Reading a nanobody interface on a HEAT repeat protein

The binder covers a mostly helical surface of its target, a HEAT repeat domain-containing protein from Actinomycetes, where hydrophobic side chains lie among charged ones. Every complex here is a model, and every binding outcome is a prediction drawn from such models.

Target sequence: MAVNEELDNLSSKELHDRAVRLAARRGDVKYLWQLLTRIPAAEAAAGNLGESEADIKYVLPLLDDYIHAGDGAVAEQLRPFYLDYLLQHSE

Starting nanobody: EVQLVESGGGLVQPGGSLRLSCVGSGRTSLIILVGWYRQAPGQEPEFLARILLTTFTDYADSVKGRFTISRDLAKSTVYLQMDYLKPEDTAVYYCNAHLFRSGDEAWGQGTQVTVSS

The predicted pose of the binder on its target:
Amino acid sequence: MAVNEELDNLSSKELHDRAVRLAARRGDVKYLWQLLTRIPAAEAAAGNLGESEADIKYVLPLLDDYIHAGDGAVAEQLRPFYLDYLLQHSE
Amino acid sequence: EVQLVESGGGLVQPGGSLRLSCVGSGRTSLIILVGWYRQAPGQEPEFLARILLTTFTDYADSVKGRFTISRDLAKSTVYLQMDYLKPEDTAVYYCNAHLFRSGDEAWGQGTQVTVSS
């Protein structure tokens, strides 16, 4: 998939906010979960994030912090993941 | 799995405020995305607000600045604070939730909000 030059000019935070908002508006829980599990700290915990309710509870503060801020090194690392989603659903 | 119950609706004068509650029971820690919608008779459902986890919020333009969504994980409750209510806000208000693993939706039964001049 070719990267759209206009989207690629956006900051990582802008891409993050757009991708998260689009996924939330679409009810796209699968993408939201995939995004959250790619955070390095949550990724390590995601190997232990079973299907149990208790496991999710322990990582929620980290997920909330990331979703709210959406910047820094993690957001830079995730730029391709944001771009793919936005291009796939920009139609 | 998860059940949702809305409350807080009622009759209010124009310009007034109401706070709706959406109380969850069951496996509520699996709830990732919660939204508020409304439907007036003869109309299509209208999205109002949603919250991802506890901090990321999104609002419809029609209610931005007047409505505020928030979530209290300890109480398994999502709130919709509605200020400066207008007659056109009269509708049945519903909350809905999306769950992590299944992607299943849960809906509340609705709560009536009536704004009369």
């Amino acid at each position: 998939m070719a990267v759209n030059e206009e989207l690629d000019n956006l900051s990582s935070k802008e891409l993050h906010d757009r991708a998260v908002r689009l996924a939330a508006r679409r009810g796209d829980v699968k993408y939201l979960w995939q995004l959250l599990t790619r955070i390095p700290a949550a990724e390590a915990a995601a190997g232990n994030l079973g299907e149990s309710e208790a496991d999710i509870k322990y990582v929620l503060p980290l997920l909330d912090d990331y979703i709210h801020a959406g910047d820094g090194a993690v957001a830079e690392q995730l730029r391709p993941f944001y771009l793919d989603y936005l291009l796939q659903h920009s139609e | 799995e998860v059940q949702l119950v809305e409350s807080g609706g009622g009759l209010v004068q124009p310009g007034g405020s109401l706070r709706l509650s959406c109380v969850g029971s069951g496996r509520t820690s699996l709830i990732i995305l919660v939204g508020w919608y409304r439907q007036a008779p003869g109309q299509e459902p209208e999205f109002l607000a949603r919250i991802l986890l506890t901090t990321f919020t999104d609002y419809a333009d029609s209610v931005k600045g007047r409505f505020t969504i928030s979530r209290d994980l300890a109480k398994s409750t999502v709130y919709l604070q509605m200020d400066y209510l207008k007659p056109e806000d009269t509708a049945v208000y519903y909350c809905n939730a999306h769950l992590f693993r299944s992607g299943d939706e849960a809906w509340g039964q609705g709560t009536q909000v009536t704004v009369s001049s």

Numbering is sequential along each chain and follows no antibody scheme. Substitutions are always in the binder. Each trial alters the reference, meaning the best design so far, and is compared with it. Only improvements are carried forward.

Problem 1. The binder's CDR3 residue Arg101 forms a salt bridge with target Glu51. R101Q: keep or toss, binding-wise?

Solution. Either; predicted binding is about the same, so the reference stands. Gln101 loses the bridge and only grazes target Glu53, suggesting that this charge pair contributes little.

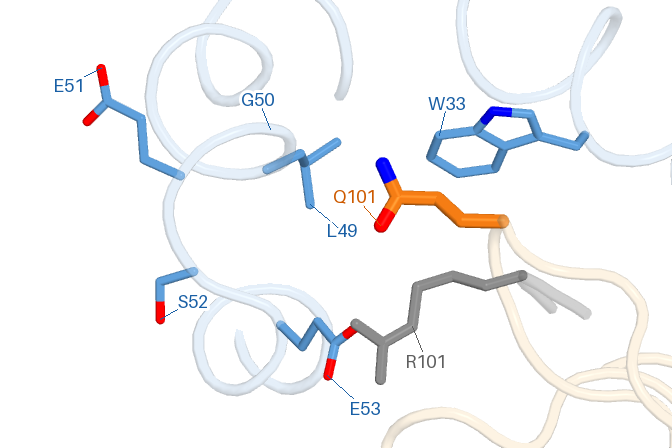
R101Q near target Glu51 and Glu53, with the old side chain gray, the new one orange and target residues blue. Here and below, any dashes link polar atoms that lie close in one sampled model; the text goes by what most predictions agree on, which may be fewer bonds.

Problem 2. Binder Arg50 hydrogen-bonds to the backbone of target Ala24 and Arg25, His98 touches target Val29, and Phe100 meets target Trp33 and Ile56. What's the verdict on R50M, H98D and F100P?

Solution. Neutral, with predicted binding essentially unchanged. Met50 rests on Ala24 without the hydrogen bonds, Asp98 keeps Val29, and Pro100 meets Val29 and Trp33. New packing elsewhere may offset the losses.

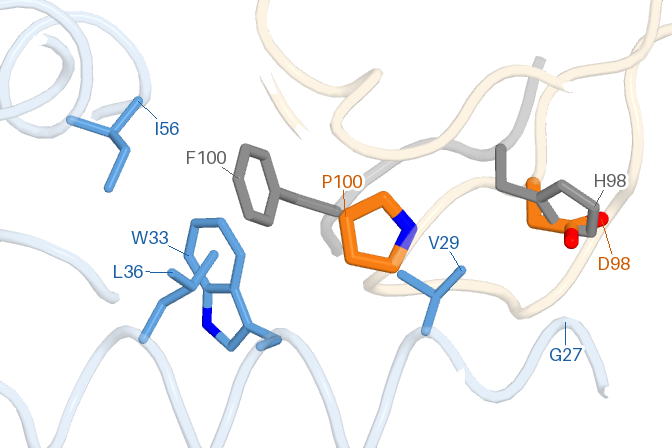
F100P and H98D with target Val29, Trp33 and Ile56.

Problem 3. Binder Ser29 hydrogen-bonds to target Glu53, Leu33 lies against target Ala24 and Gly27, and Leu53 against target Leu63 and Asp64. What verdict would you give S29D, L33K and L53Y?

Solution. Unfavourable; predicted binding goes down. The model cannot place this variant reliably, so its contacts are unknown. Aspartate might repel Glu53, and lysine puts a charge where leucine packed.

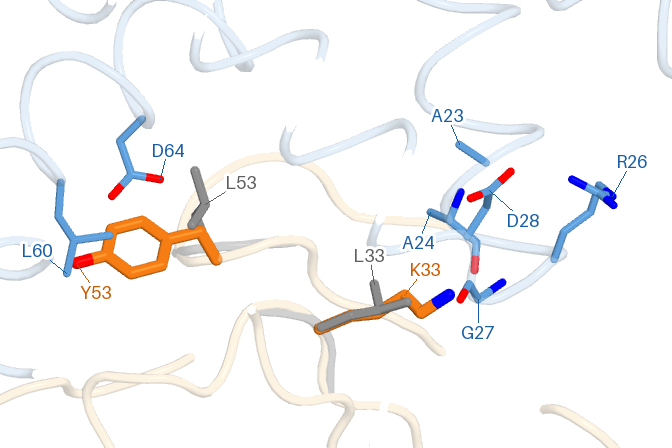
L53Y and L33K laid onto the reference pose, near target Ala24, Gly27, Leu60 and Asp64.

Problem 4. Binder Ile32 touches target Val29, Leu33 meets target Ala24 and Gly27, and Phe56 covers target Val20, Arg21 and Ile67. With I32N, L33V and F56L, is binding tighter or looser?

Solution. Looser, by prediction, with no dependable pose. Each new side chain is smaller or more polar, so lost hydrophobic packing is a plausible cause.

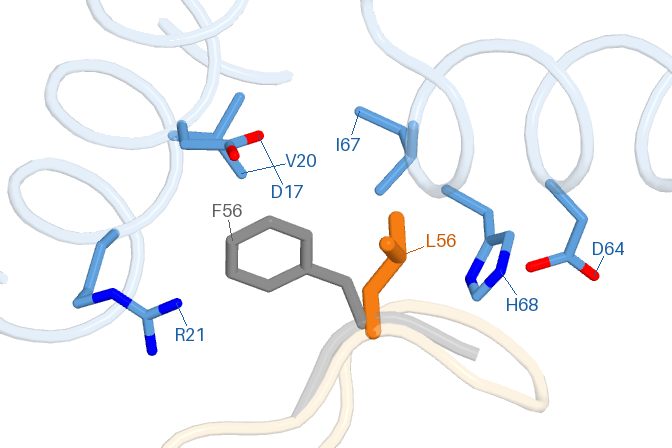
F56L laid onto the reference pose, near target Val20, Arg21 and Ile67.

Problem 5. Binder Arg27 grazes target Glu53, Leu53 contacts target Leu63 and Asp64, and Phe100 contacts target Trp33 and Ile56. R27K, L53N and F100K: keep or toss?

Solution. Toss; predicted binding worsens, and the binder's placement is uncertain. Asparagine and lysine may be costly to bury against hydrophobic partners, though neither is tested alone.

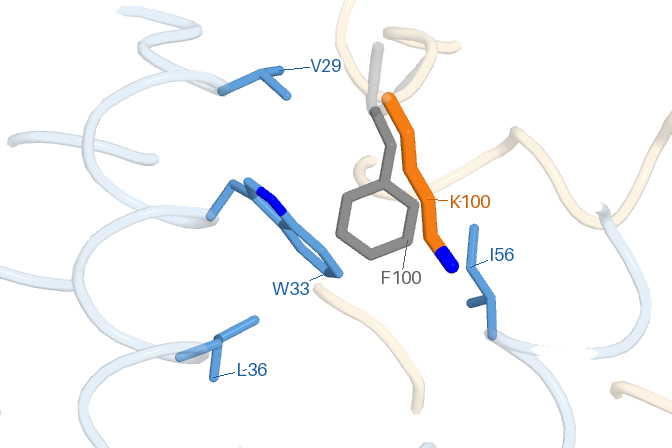
F100K laid onto the reference pose, near target Trp33, Leu36 and Ile56.

Problem 6. Binder Ile32 touches target Val29, Thr55 hydrogen-bonds to target Asp64, and Arg101 pairs with target Glu51. What's the verdict on I32V, T55Q and R101L?

Solution. Unfavourable, with weaker predicted binding and no trustworthy pose. Since R101Q gives up the salt bridge harmlessly, the smaller valine or the longer glutamine seems the likelier cause.

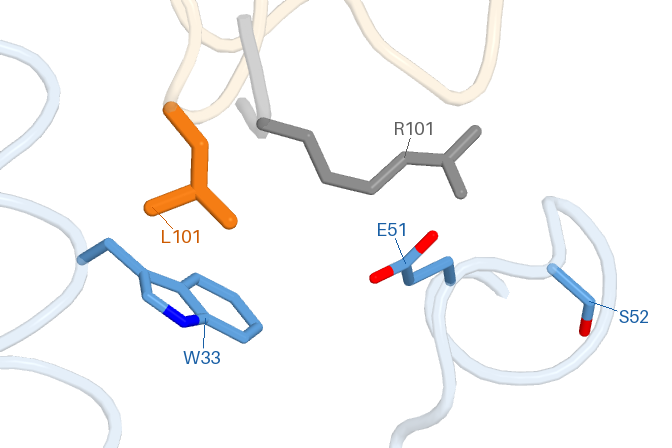
R101L laid onto the reference pose, near target Trp33 and Glu51.

Problem 7. Binder Gly26 has no steady contact, Ser29 hydrogen-bonds to target Glu53, and Leu99 brushes target Val29. What verdict would you give G26F, S29V and L99F?

Solution. Neutral; predicted binding is flat. The binder's Val29 still touches Glu53 without the hydrogen bond, which appears dispensable. Neither phenylalanine finds real packing, so their bulk probably goes unused.

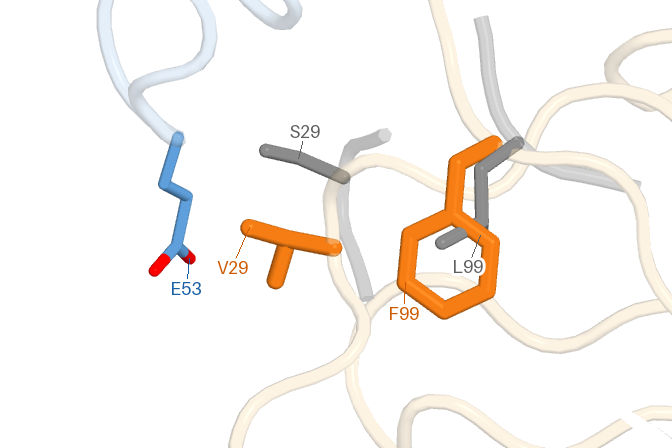
S29V and L99F with target Glu53.

Problem 8. In CDR1, binder Ile32 touches target Val29, while Thr57 in CDR2 has no steady contact. With I32F and T57E, is binding tighter or looser?

Solution. Tighter, by prediction, and this variant becomes the reference. Phe32 reaches target Leu32 and Leu36 as well as Val29, and the Glu57 backbone hydrogen-bonds to target Arg21. The larger ring probably fills hydrophobic space that isoleucine leaves open, although the substitutions are not separated.

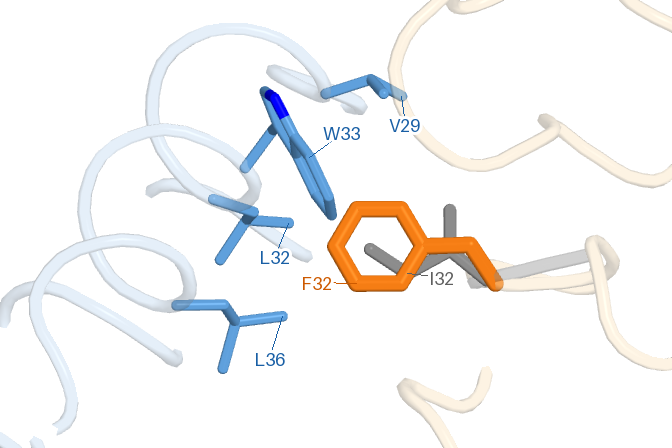
I32F with target Val29, Leu32, Trp33 and Leu36.

Problem 9. Binder Thr54 hydrogen-bonds to target Asp64 and His68, the Glu57 backbone bonds to target Arg21, and Arg101 contacts target Trp33 and Glu51. T54I, E57T and R101G: keep or toss?

Solution. Keep; predicted binding improves, giving a new reference. Ile54 retains a backbone bond to Asp64 and adds packing against target Leu60 and Pro61, plausibly a good trade for threonine's hydroxyl. Gly101 only skims Trp33. The restored Thr57 keeps the Arg21 bond, which therefore needs no glutamate.

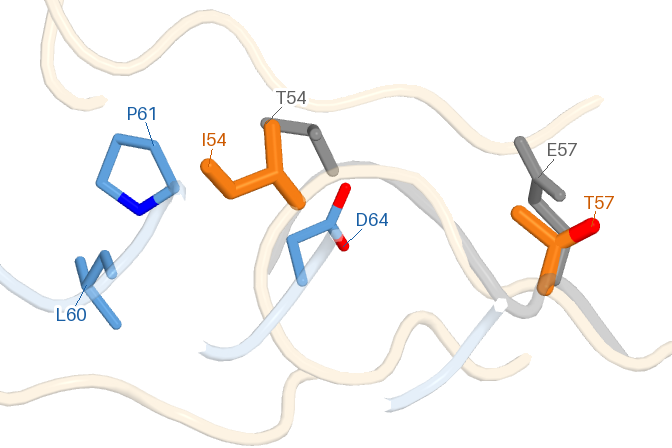
T54I and E57T with target Leu60, Pro61 and Asp64, the old binder laid onto the new pose.

Problem 10. Binder Leu30 leans on target Ile56, and Ile54 on target Leu60, Pro61 and Asp64. What's the verdict on L30G and I54T?

Solution. Unfavourable, with weaker predicted binding. Thr54 regains a side-chain hydrogen bond to Asp64 but leaves Leu60 and Pro61, while Gly30 scarcely reaches Ile56. Lost hydrophobic contact at either position could be responsible.

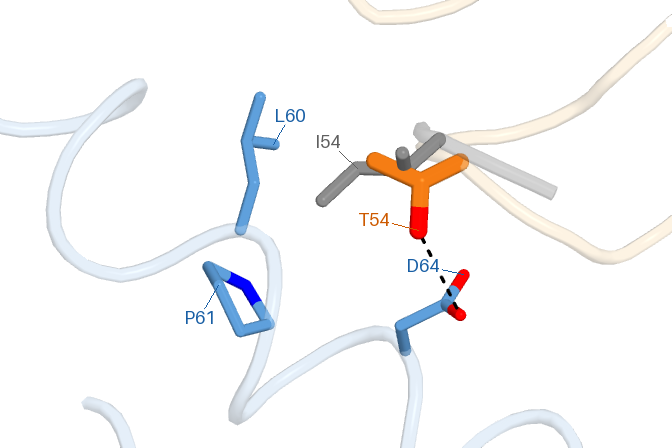
I54T with target Leu60, Pro61 and Asp64.

Problem 11. Binder Ile31 grazes target Leu60, and the Thr57 backbone bonds to target Arg21. What verdict would you give I31L and T57H?

Solution. Unfavourable; predicted binding goes down. His57 keeps the backbone bond, Leu31 has no steady contact, and neighbouring Phe32 slips off target Trp33 and Leu36. Ile31 may help by positioning that ring.

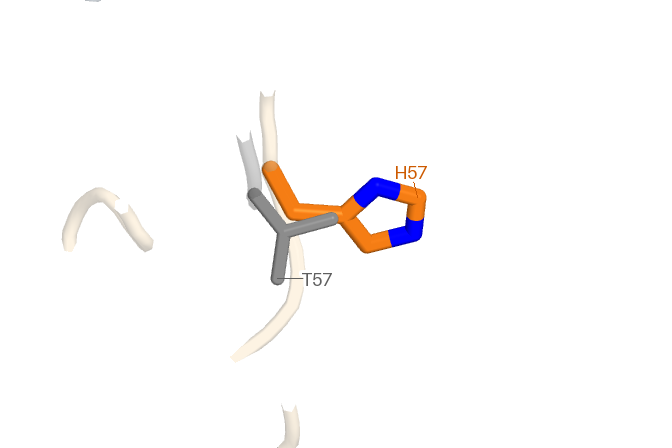
T57H, with no target residue close enough to be drawn.

Problem 12. Binder Asp58 forms salt bridges with target Arg21 and Arg25. Is the D58V variant a tighter or a looser binder?

Solution. Tighter, by prediction, and it becomes the reference. Val58 nestles against both arginines and target Ala24. Arginine has a hydrocarbon stem as well as a charged tip, and covering those stems may be worth more than salt bridges that compete with water.

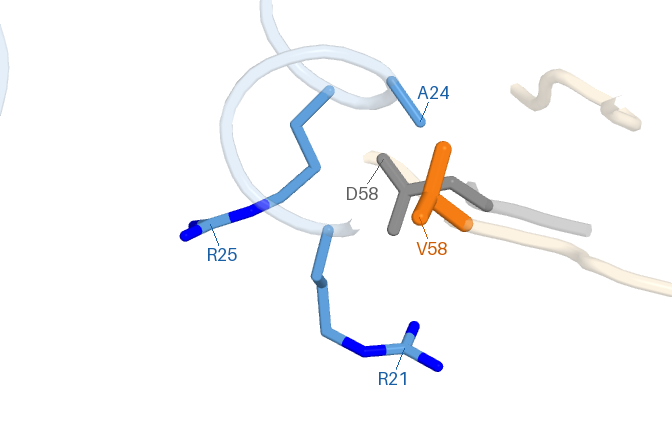
D58V with target Arg21, Ala24 and Arg25.

Problem 13. Binder Thr55 hydrogen-bonds to target Asp64 and His68. T55S: keep or toss?

Solution. Either; predicted binding is about level, and Thr55 stays. Serine makes the same hydrogen bonds, suggesting that threonine's methyl group adds little.

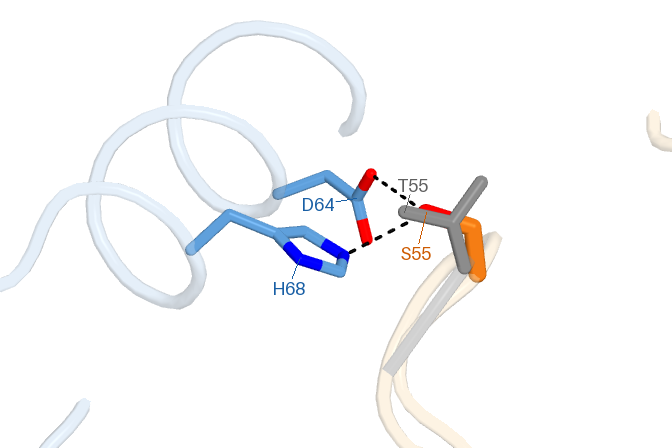
T55S with target Asp64 and His68.

Problem 14. Binder Ser29 contacts target Glu53 and Lys57, Phe100 now spans target Trp33, Leu36, Ile56, Leu60 and Leu63, and Gly103 has no steady contact. What's the verdict on S29G, F100S and G103L?

Solution. Favourable: predicted binding improves, and all three pass into the reference. Gly29 makes only glancing contacts and Ser100 keeps just Trp33, but Leu103 settles onto target Val29, Lys30 and Trp33. That new packing may outweigh the lost ring, though no variant isolates it.

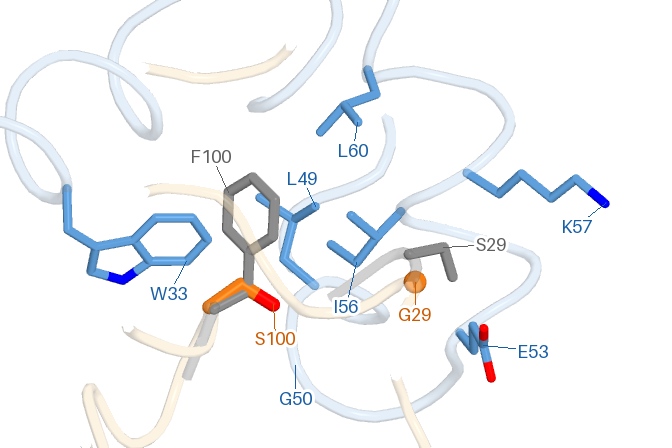
F100S and S29G with target Trp33, Glu53, Ile56, Lys57 and Leu60.

Problem 15. Binder Phe56 covers target Val20, Arg21, Ile67 and His68, Val58 meets target Arg21, Ala24 and Arg25, and Ser100 touches target Trp33. What verdict would you give F56N, V58I and S100W?

Solution. Strongly unfavourable; predicted binding falls sharply, and no reliable pose emerges. Losing the Phe56 ring is a reasonable suspect, as in trial 4, but the larger residues at 58 and 100 could also crowd the interface.

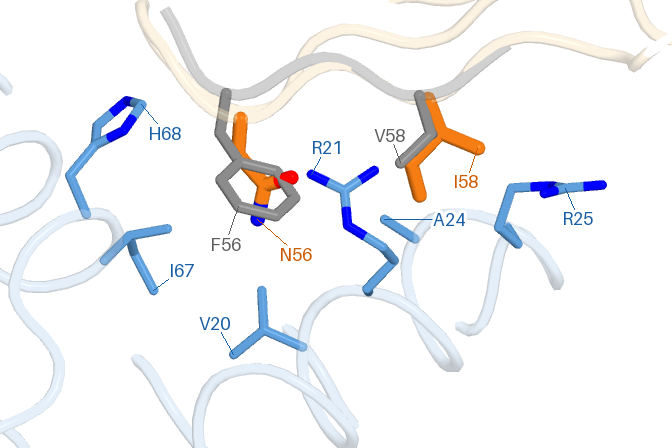
F56N and V58I laid onto the reference pose, near target Val20, Arg21, Arg25 and Ile67.

Problem 16. Binder Leu53 sits among target Leu36, Leu60, Leu63, Asp64 and Ile67. Is the L53F variant a tighter or a looser binder?

Solution. Looser, by prediction. Phe53 touches the same residues, but binder Phe32 loses Leu36. The pocket seems already well filled by leucine, so a ring may displace its neighbours.

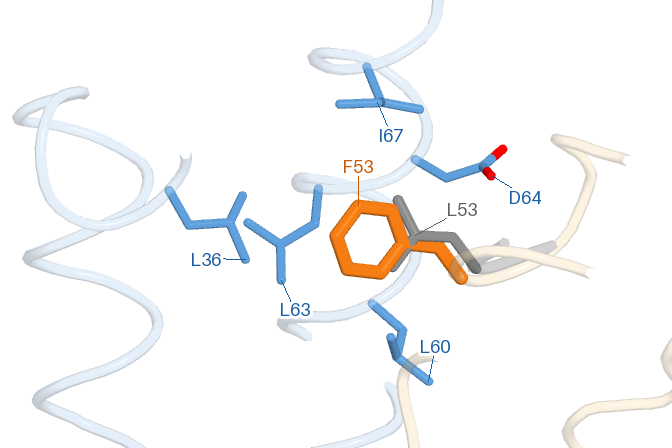
L53F with target Leu36, Leu60, Leu63, Asp64 and Ile67.

Problem 17. Binder Leu30 now only brushes target Gly50 and Ile56, Leu53 occupies the same pocket, and Leu103 lies on target Val29, Lys30 and Trp33. L30T, L53Y and L103A: keep or toss?

Solution. Toss; predicted binding is far worse. Thr30 meets target Glu53, Tyr53 keeps leucine's partners, and Ala103 has no steady contact. An oversized pocket residue and the lost CDR3 packing probably compound each other.

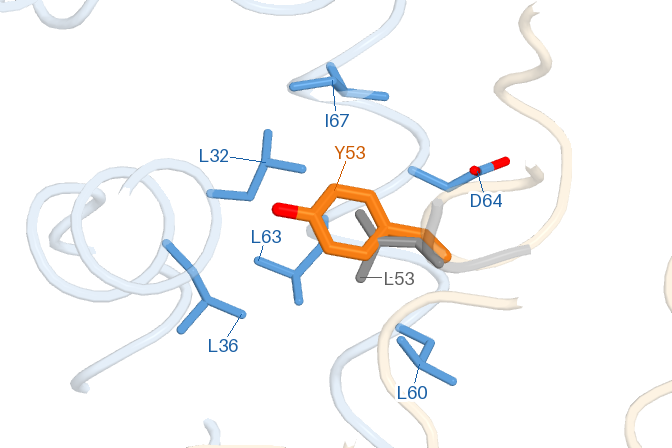
L53Y with target Leu32, Leu36, Leu60, Leu63, Asp64 and Ile67.

Problem 18. Binder Gly26 and Gly29 both graze target Glu53, while Arg50 bonds to the backbone of target Ala24 and Arg25 and touches target Gly27. What's the verdict on G26R, G29H and R50N?

Solution. Unfavourable, with weaker predicted binding. Arg26 finds no steady partner, His29 rests on Glu53, and Asn50 keeps only the Ala24 bond. Since the variant with R50M tolerates losing both bonds, these contacts do not settle the cause.

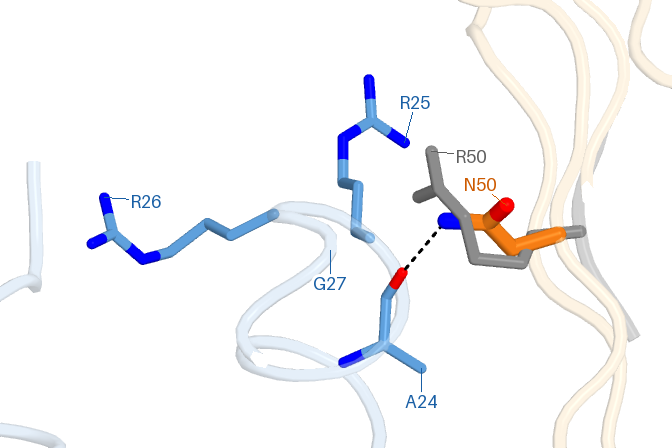
R50N with target Ala24, Arg25, Arg26 and Gly27.

The best design overall comes from trial 14 and carries S29G, I32F, T54I, D58V, F100S, R101G and G103L. Its interface is modelled with confidence, and its predicted binding is far better than the starting nanobody's.

Final sequence: EVQLVESGGGLVQPGGSLRLSCVGSGRTGLIFLVGWYRQAPGQEPEFLARILLITFTVYADSVKGRFTISRDLAKSTVYLQMDYLKPEDTAVYYCNAHLSGSLDEAWGQGTQVTVSS

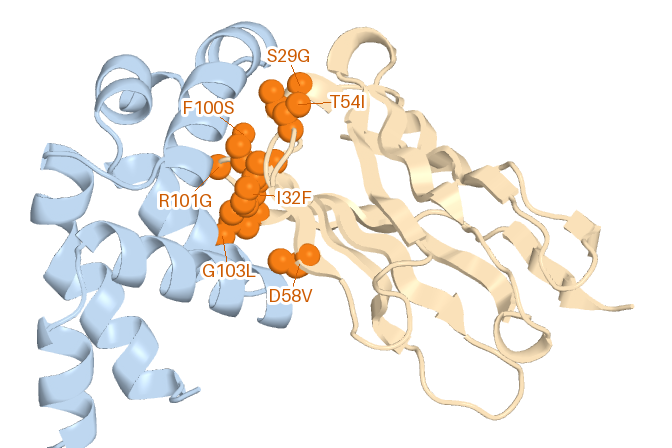
The final complex, with the target pale blue, the binder pale orange and side chains that differ from the start as orange spheres.

The predictions favor well-fitted hydrophobic packing, with CDR2 carrying most of the interface. They favor leucine at binder position 53, in the pocket around target Leu36, Leu60, Leu63 and Ile67, and valine at 58 against target Arg21 and Arg25. With less certainty, because they change only alongside other positions, they favor isoleucine at 54 over target Leu60 and Pro61, phenylalanine at 56 by target Val20 and Ile67, and phenylalanine at 32 and leucine at 103 around target Val29 and Trp33. At 55, either threonine or serine supplies a small hydroxyl side chain for target Asp64 and His68.

The predictions argue against a ring at 53 and, more tentatively, against a polar residue there or smaller side chains at 32, 56 and 103. They give little reason to preserve salt bridges to target Glu51, Arg21 or Arg25, or to add bulk where it meets nothing.